Substitutions in a minibinder against SufU

The target was the zinc-dependent sulfurtransferase SufU from Pseudomonadota.

Target sequence: MSSALRQLYQDVIMEHSRNPRNVGKMDDANAEANGNNPLCGDKISVYVKLDREIIVDAKFDARGCAISVACASMMTEMLKGKTIQEAKGAYARFVDLLTSSDIPSIPKDEILSSLMGVREFPTRIKCATLPWQTLVAAIDGSAKIVTTE

Starting binder sequence: PPLTPAERDHREFLRRERAILARAARRPDDSEEEQERRREEMFEELLALDNWFEERRAERRAAQ

This is the structural model for those sequences.
Amino acid sequence: MSSALRQLYQDVIMEHSRNPRNVGKMDDANAEANGNNPLCGDKISVYVKLDREIIVDAKFDARGCAISVACASMMTEMLKGKTIQEAKGAYARFVDLLTSSDIPSIPKDEILSSLMGVREFPTRIKCATLPWQTLVAAIDGSAKIVTTE
Amino acid sequence: PPLTPAERDHREFLRRERAILARAARRPDDSEEEQERRREEMFEELLALDNWFEERRAERRAAQ
């Protein structure tokens, strides 16, 4: 219980929630989407600038809990310069990490490993995945609004 | 337009969470003991906040 809260609110999570990177709208975005978490009410917009298959810039604007803000901050920081394939691969690993019933191996990525504590809080899993689902929707050009279910 | 009860509770949750985290921020002159004490207070407050939010959701559901 208290150990799980300490794992959830690691220093890196708190730092990113307090001082989020890449906040704001992006005037030259060519991909964007909006997402919401109907369980708690978190909302996010994700803005991406794609150059062919490369994510050259990413920003977000959110009204959400510390977990979703920190996750969006870390996501946008991690994915700059990555390919769309790399971003979708990172998303798939992240979802598997949070939802697998088996004890997962510790991820090599420092950002993904810092979110291991979210596994112990089912209601916070959707806070953590909302930014990623919204980013993938923006890249795919599929929806203006994404809802975590 | 006025906020729904769920929207109002969510905004209050965010306001309280932000305040808790801000009070727990590391200060330049903190000893390790002072930092740990502030973190312990933070965890107690966050747990209470989560409980409050769950109770609010249950109360809204019961009032329907």

All structures and outcomes here were computed, and none was tested by experiment.

The first design, Arg11→Glu/Met42→Gln/Phe43→Trp, came out ahead of the starting binder in the prediction. Arg11 had sat near the target's Arg63, like charge against like, and glutamate turned that pairing into a salt bridge. Gln42 traded contact with the target's Met14 for a hydrogen bond to its Gln10. Phe43 had rested on the target's Leu5 and Arg6, while the larger tryptophan spread across Met1, Arg6, Tyr9, Gln10, Gly117, Glu120 and Phe121. Each change plausibly helped, but they came together and the binder shifted position, so none could be credited alone. This became the working design.

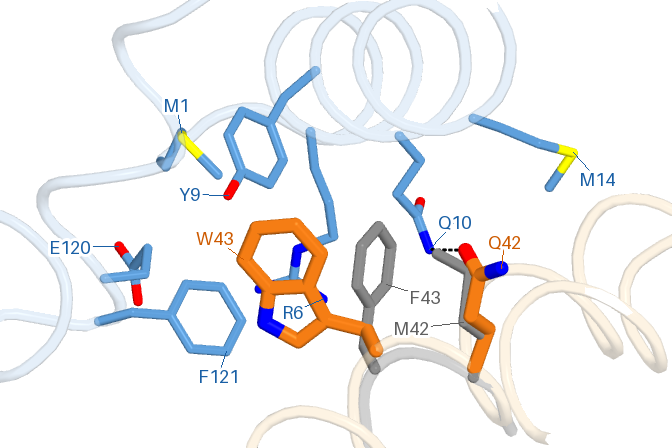
Phe43→Trp and Met42→Gln near the target's Arg6, Tyr9, Gln10 and Phe121, with old side chains gray, new ones orange and target residues blue. Throughout, dashed lines are the polar contacts of just the one model drawn; the discussion ignores those that don't recur across predictions.

His10→Tyr/Glu17→Ala/Ala24→Gly/Glu54→Ser fell far behind the working design in the prediction and could not be placed reliably on the target. His10 had lain against the target's Cys40 and Gly41 and hydrogen-bonded to Asp42, Glu17 had bonded to the backbone of its Ala66, and Glu54 had touched its Thr123. Disturbing these together may have been too much, and glycine also tends to weaken a helix.

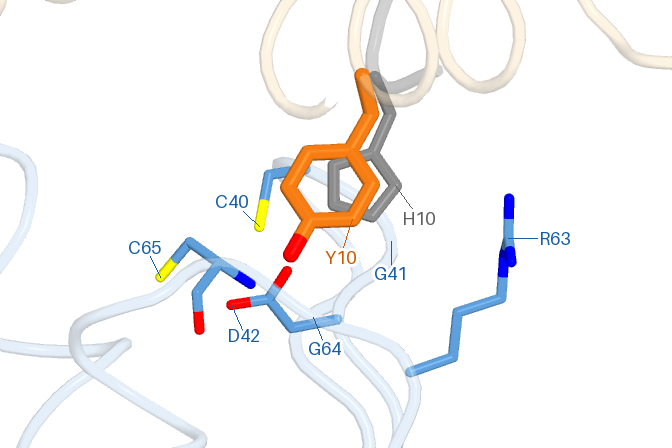
His10→Tyr beside the target's Cys40, Gly41 and Asp42.

Asp50→Gln alone was computed to be strongly unfavorable. Glutamine kept the hydrogen bond to the target's Thr123 and reached Phe121, but gave up the salt bridge to Arg124. Hydrogen bonds from the binder's Glu36, Arg39 and Gln42, farther along the same helix, also disappeared, suggesting that the longer side chain disturbed how the helix sat.

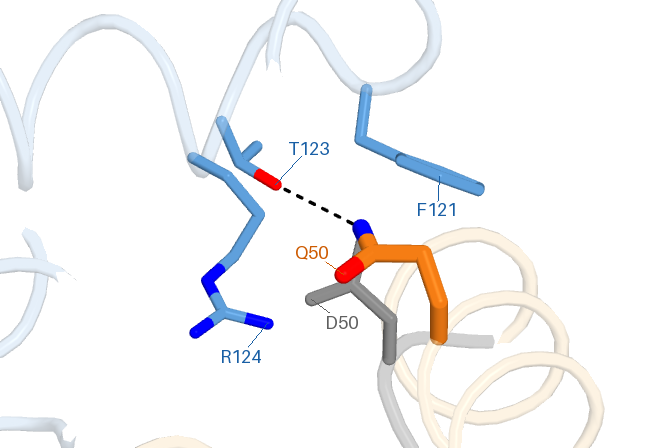
Asp50→Gln with the target's Phe121, Thr123 and Arg124.

Ala25→Leu was predicted to stabilize the complex. In the loop after the binder's first helix, alanine had only grazed the target's Arg18, whereas leucine reached its Met14. Covering that methionine with a nonpolar side chain was the likely benefit, and Leu25 joined the working design.

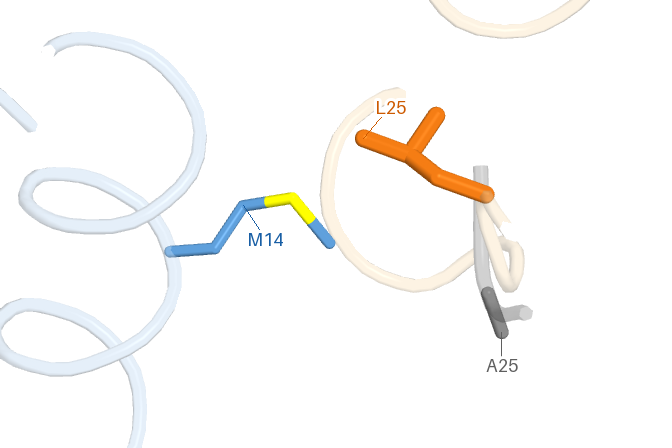
Ala25→Leu beside the target's Met14.

With Arg39→Asn/Glu40→Asp/Glu54→Leu, the prediction put the binder far behind. Asn39 hydrogen-bonded to the target's Gln7 but could not replace arginine's salt bridge to Asp11. Asp40 only brushed the target's Arg6, and Leu54 touched Thr123 as glutamate had. The lost salt bridge was one possible cause, though the substitutions were not separated.

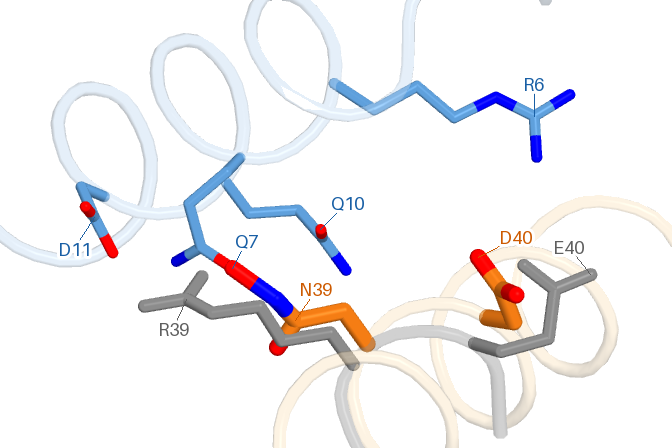
Arg39→Asn and Glu40→Asp near the target's Arg6, Gln7, Gln10 and Asp11.

Phe13→Tyr/Glu17→Asp/Glu54→Lys/Arg57→Met was predicted to destabilize the complex severely. Tyr13 gained a hydrogen bond and Asp17 a salt bridge, both to the target's Arg124. However, the shorter Asp17 no longer nestled against the target's Cys65 and Ala66, though it kept the backbone hydrogen bond, and Met57 lost arginine's bond to the backbone of Leu39. Lys54 still touched the target's Thr123, with the charge reversed. The new polar contacts apparently did not make up for the rest.

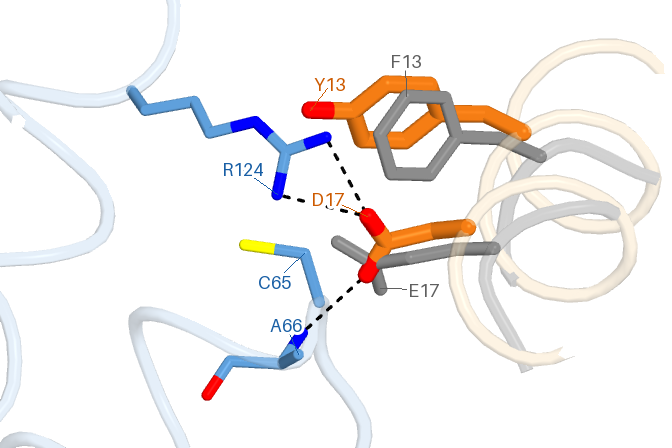
Glu17→Asp and Phe13→Tyr with the target's Cys65, Ala66 and Arg124.

Leu14→Ala came out behind in the prediction. Leucine had covered the target's Gly64 and Cys65, and alanine made no lasting contact. Glycine leaves its backbone exposed for a neighbor to lie against, and a lone methyl group was probably too short to do so.

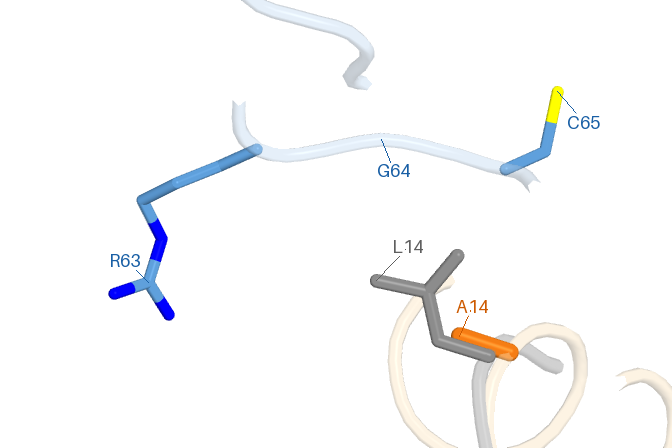
Leu14→Ala facing the target's Arg63, Gly64 and Cys65.

The prediction for Leu21→Met/Glu32→Pro/Leu47→Phe/Asp50→Asn was favorable, and all four substitutions entered the working design. Met21 lay against the target's Met14, where leucine had offered only a backbone hydrogen bond to Arg18. Phe47 extended leucine's contact with the target's Phe121 to Glu120, while position 32 stayed off the interface. Asn50 hydrogen-bonded to the target's Thr123 and Arg124 in place of aspartate's hydrogen bond and salt bridge. No single substitution could be credited, but position 50 evidently could do without a charge, which pointed to length as glutamine's earlier problem.

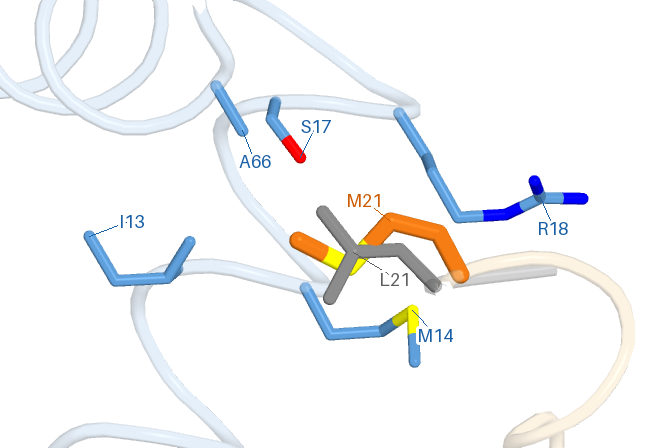
Leu21→Met near the target's Ile13, Met14 and Arg18.

Glu11→Ile/Phe13→Gln/Asn50→Met proved highly unfavorable in the computation, which gave no dependable binding position. Isoleucine could not form Glu11's salt bridge to the target's Arg63, and glutamine lacked the ring that Phe13 had laid against Arg124. Methionine was both longer than Asn50 and poorly suited to its hydrogen bonds with the target's Thr123 and Arg124. Any of these could have mattered.

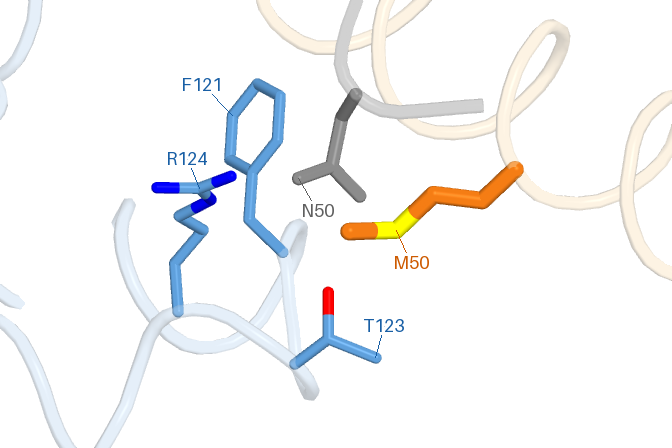
Asn50→Met beside the target's Phe121, Thr123 and Arg124.

Phe13→Asp/Leu46→Phe/Phe47→Ser landed far behind in the prediction, with its placement uncertain. The binder's Leu46 and Phe47 had both rested on the target's Phe121, and this design enlarged one while making the other small and polar, which probably spoiled the fit. Asp13 might have paired with the target's Arg124, but it also removed the ring that had lain there.

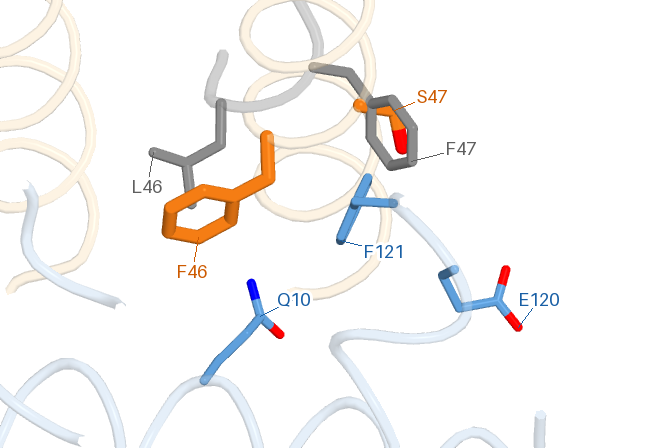
Leu46→Phe and Phe47→Ser near the target's Gln10, Glu120 and Phe121.

A large destabilization was predicted for His10→Asp/Arg18→Ser/Met21→Val/Asp30→Glu, and no trustworthy complex emerged. Ser18 removed a positive charge near the target's Arg63, but Asp10 put an acid where histidine had bonded to the target's Asp42, inviting repulsion. Valine also had less reach toward the target's Met14 than Met21 did. Position 30 had made no regular contact.

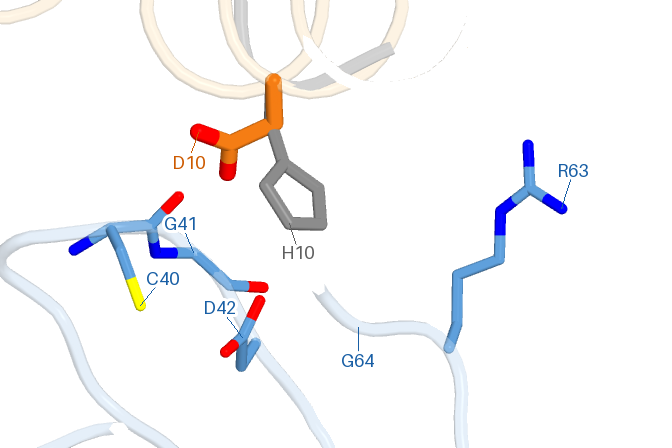
His10→Asp near the target's Cys40, Gly41 and Asp42.

His10→Trp/Leu25→Trp/Phe53→Trp was computed to be unfavorable. Trp10 touched the target's Cys40, Gly41, Asp42 and Cys65 but lost histidine's hydrogen bond to Asp42. Trp25 found only leucine's partners, the target's Met14 and Arg18, and Trp53 stayed on Cys40. Meanwhile the binder's Asn50 lost its bonds to Thr123 and Arg124. Although new polar contacts formed elsewhere, the extra bulk seemed to cost more than it brought.

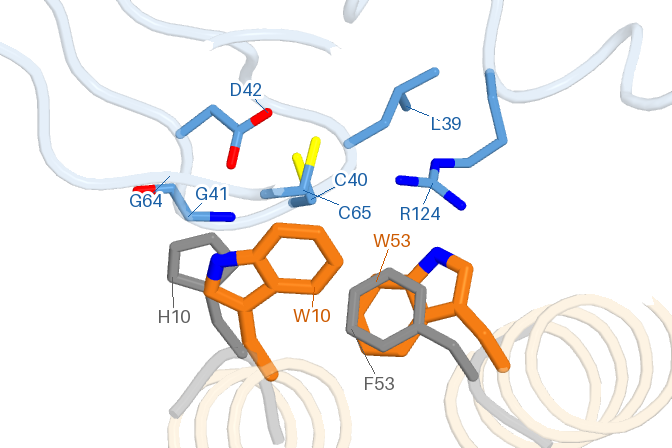
His10→Trp and Phe53→Trp around the target's Cys40, Gly41, Asp42 and Cys65.

Glu7→Asp/Glu17→Gln/Leu46→Met/Phe53→Trp trailed by a wide margin in the prediction, and its position on the target was unresolved. Glu7 had been off the interface, but Glu17 had met the target's Cys65 and Ala66, Leu46 its Phe121 and Phe53 its Cys40. The substitutions were chemically mild, and the contacts did not explain so large a loss.

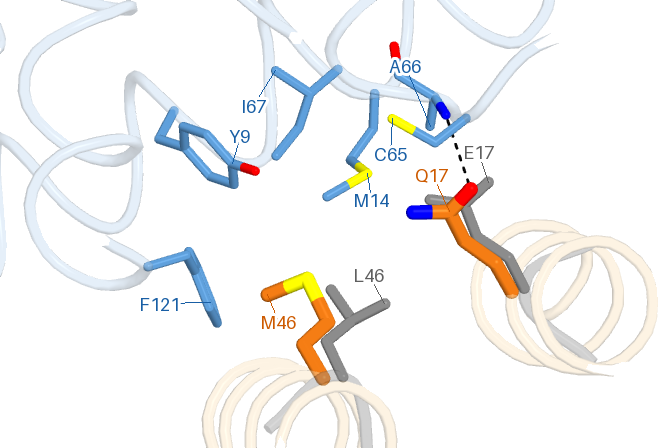
Glu17→Gln and Leu46→Met with the target's Cys65, Ala66 and Phe121.

For Leu14→Val/Met21→Phe/Phe47→Ile/Phe53→Leu, the computed effect was strongly unfavorable. Phe21 broadened methionine's contact with the target's Met14 to include Ile13 and Ala66, but the other side chains shrank. Val14 no longer reached the target's Arg63, which leucine had by then regained, Ile47 lost Glu120, and Leu53 left Cys40. These losses probably outweighed the gain, even though every replacement was hydrophobic.

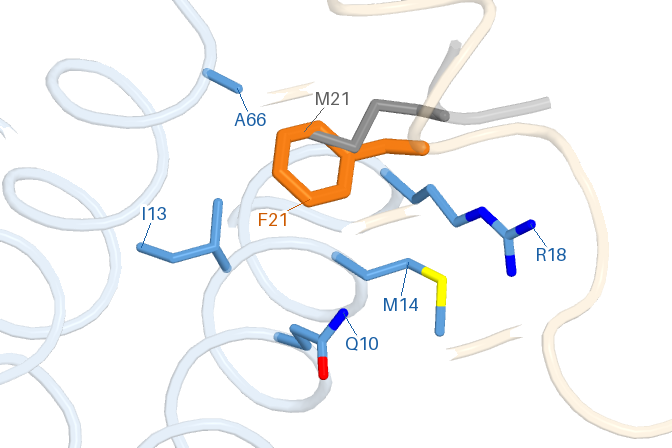
Met21→Phe near the target's Ile13, Met14, Arg18 and Ala66.

Glu17→Ala/Asn50→Asp/Glu54→Arg was predicted to destabilize the complex greatly, leaving no credible binding arrangement. Aspartate had served at position 50 in earlier working designs, so the other substitutions were the likelier causes. Alanine removed the side chain that had met the target's Cys65 and Ala66, and Arg54 put a positive charge by its Thr123, next to Arg124.

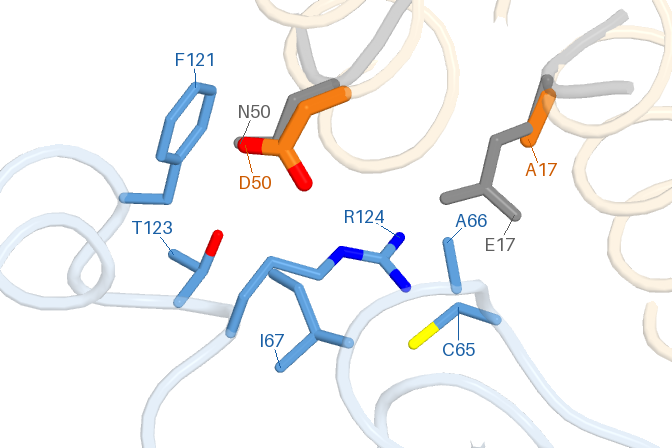
Asn50→Asp and Glu17→Ala with the target's Cys65, Ala66, Thr123 and Arg124.

Ala22→Arg/Leu46→Ile/Phe53→Leu came out far behind in the prediction, with no reliable placement. Ala22 had just skimmed the target's Arg18, so arginine there risked repulsion. Isoleucine, branched close to the backbone, may have fitted the target's Phe121 less well than leucine, and Leu53 again removed the ring that had touched Cys40.

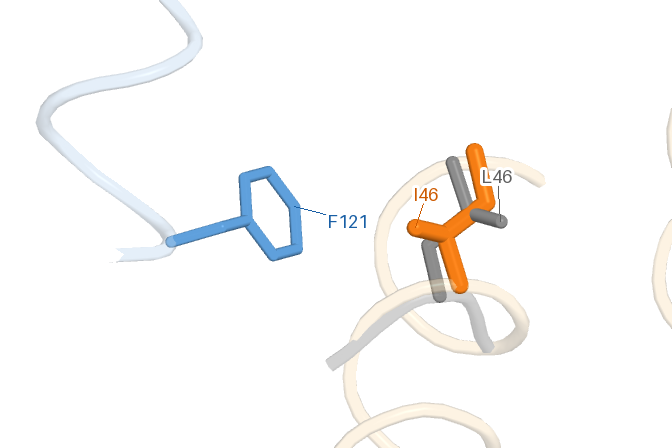
Leu46→Ile beside the target's Phe121.

On its own, Glu54→Ser was computed to be very unfavorable. Glutamate had rested against the target's Thr123, which serine hardly reached. The binder's Asn50 also lost its hydrogen bond to Arg124, and Arg39 its close contact with Gln10. Glu54 may have steadied the helix through its length and its charge near the target's Arg124, which would fit the losses in designs carrying leucine, lysine or arginine there. The same serine might also account for part of the second design's loss.

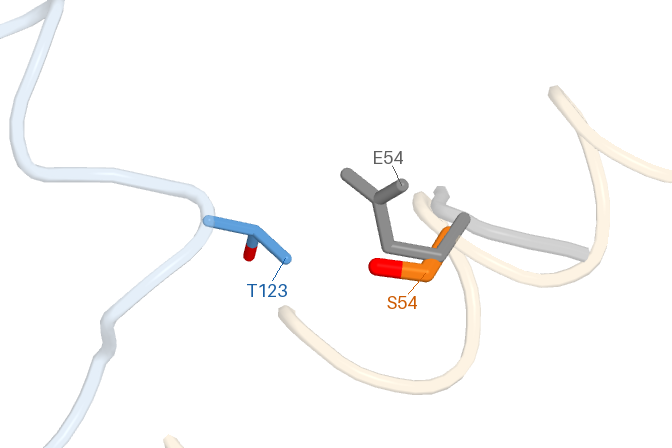
Glu54→Ser next to the target's Thr123.

Arg18→Trp/Trp43→Gln/Asn50→Ala dropped far behind in the prediction and could not be positioned with any certainty. Glutamine was too small to cover Trp43's broad patch, including the target's Tyr9 and Phe121, and alanine could not make Asn50's bonds to Thr123 and Arg124. Any relief from removing the binder's Arg18 near the target's Arg63 was presumably swamped.

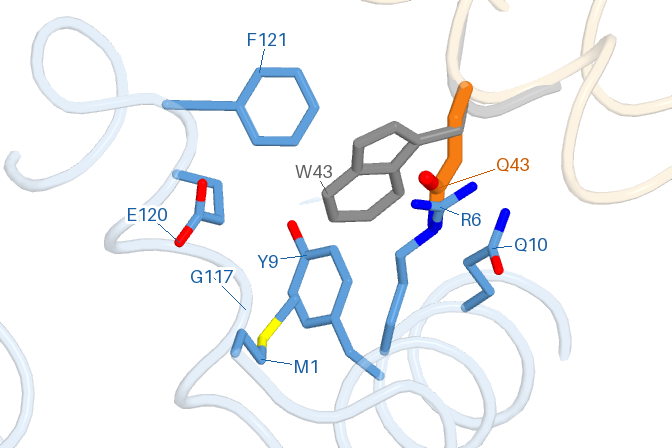
Trp43→Gln among the target's Met1, Arg6, Tyr9, Gln10, Glu120 and Phe121.

The prediction for Glu7→Pro/Glu17→Asn/Phe47→Pro/Phe53→Leu was a large destabilization, again without a dependable complex. Proline cannot donate a backbone hydrogen bond, and placing one in each helix probably distorted the binder. The design also removed the rings facing the target's Phe121 and Cys40 and shortened the side chain facing its Cys65 and Ala66.

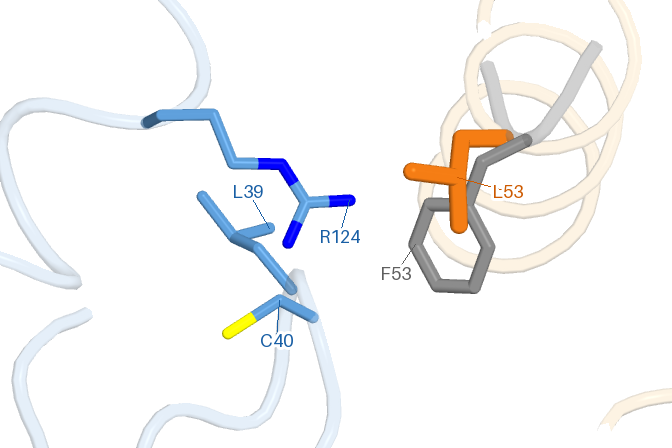
Phe53→Leu near the target's Leu39, Cys40 and Arg124.

The best design overall was therefore the working design carrying Arg11→Glu/Leu21→Met/Ala25→Leu/Glu32→Pro/Met42→Gln/Phe43→Trp/Leu47→Phe/Asp50→Asn. It came out far ahead of the starting binder in the prediction, and its interface was modelled with confidence.

Final binder sequence: PPLTPAERDHEEFLRRERAIMARALRRPDDSPEEQERRREEQWEELFALNNWFEERRAERRAAQ

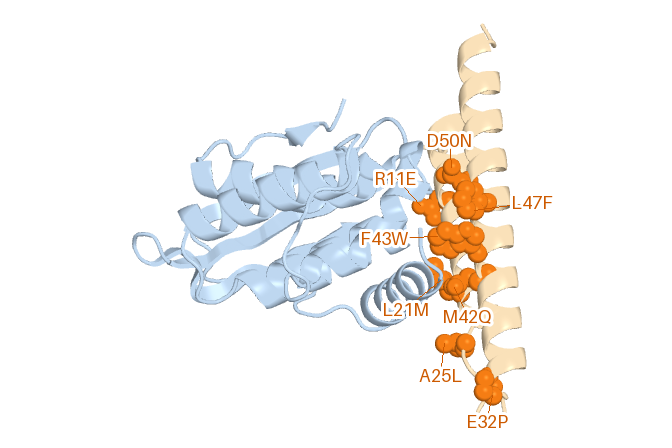
The whole final complex, with the target pale blue, the binder pale orange and side chains that differ from the start as orange spheres.

Against SufU, the predictions favored well-fitted nonpolar side chains at several sites. The binder's Trp43, Leu46 and Phe47 surrounded the target's Phe121, Met21 and Leu25 covered its Met14, Leu14 lay over its Gly64 and Cys65, and Phe13 and Phe53 met its Arg124 and Cys40. Among polar binder residues, they favored histidine at 10 facing the target's Asp42, glutamate at 11 facing Arg63, at 17 by Ala66 and at 54 by Thr123, arginine at 39 facing Asp11 and at 57 by Leu39, glutamine at 42 facing Gln10, and a short asparagine or aspartate at 50 for Thr123 and Arg124. Single substitutions supported the choices at binder positions 14, 25, 50 and 54, while the rest relied on grouped changes and modelled contacts.

The predictions disfavored shortening side chains that already reached the target, lengthening position 50, and adding bulk at the expense of hydrogen bonds. Designs that introduced like charges across the interface or prolines within the helices also fared poorly, though those changes were never tried alone.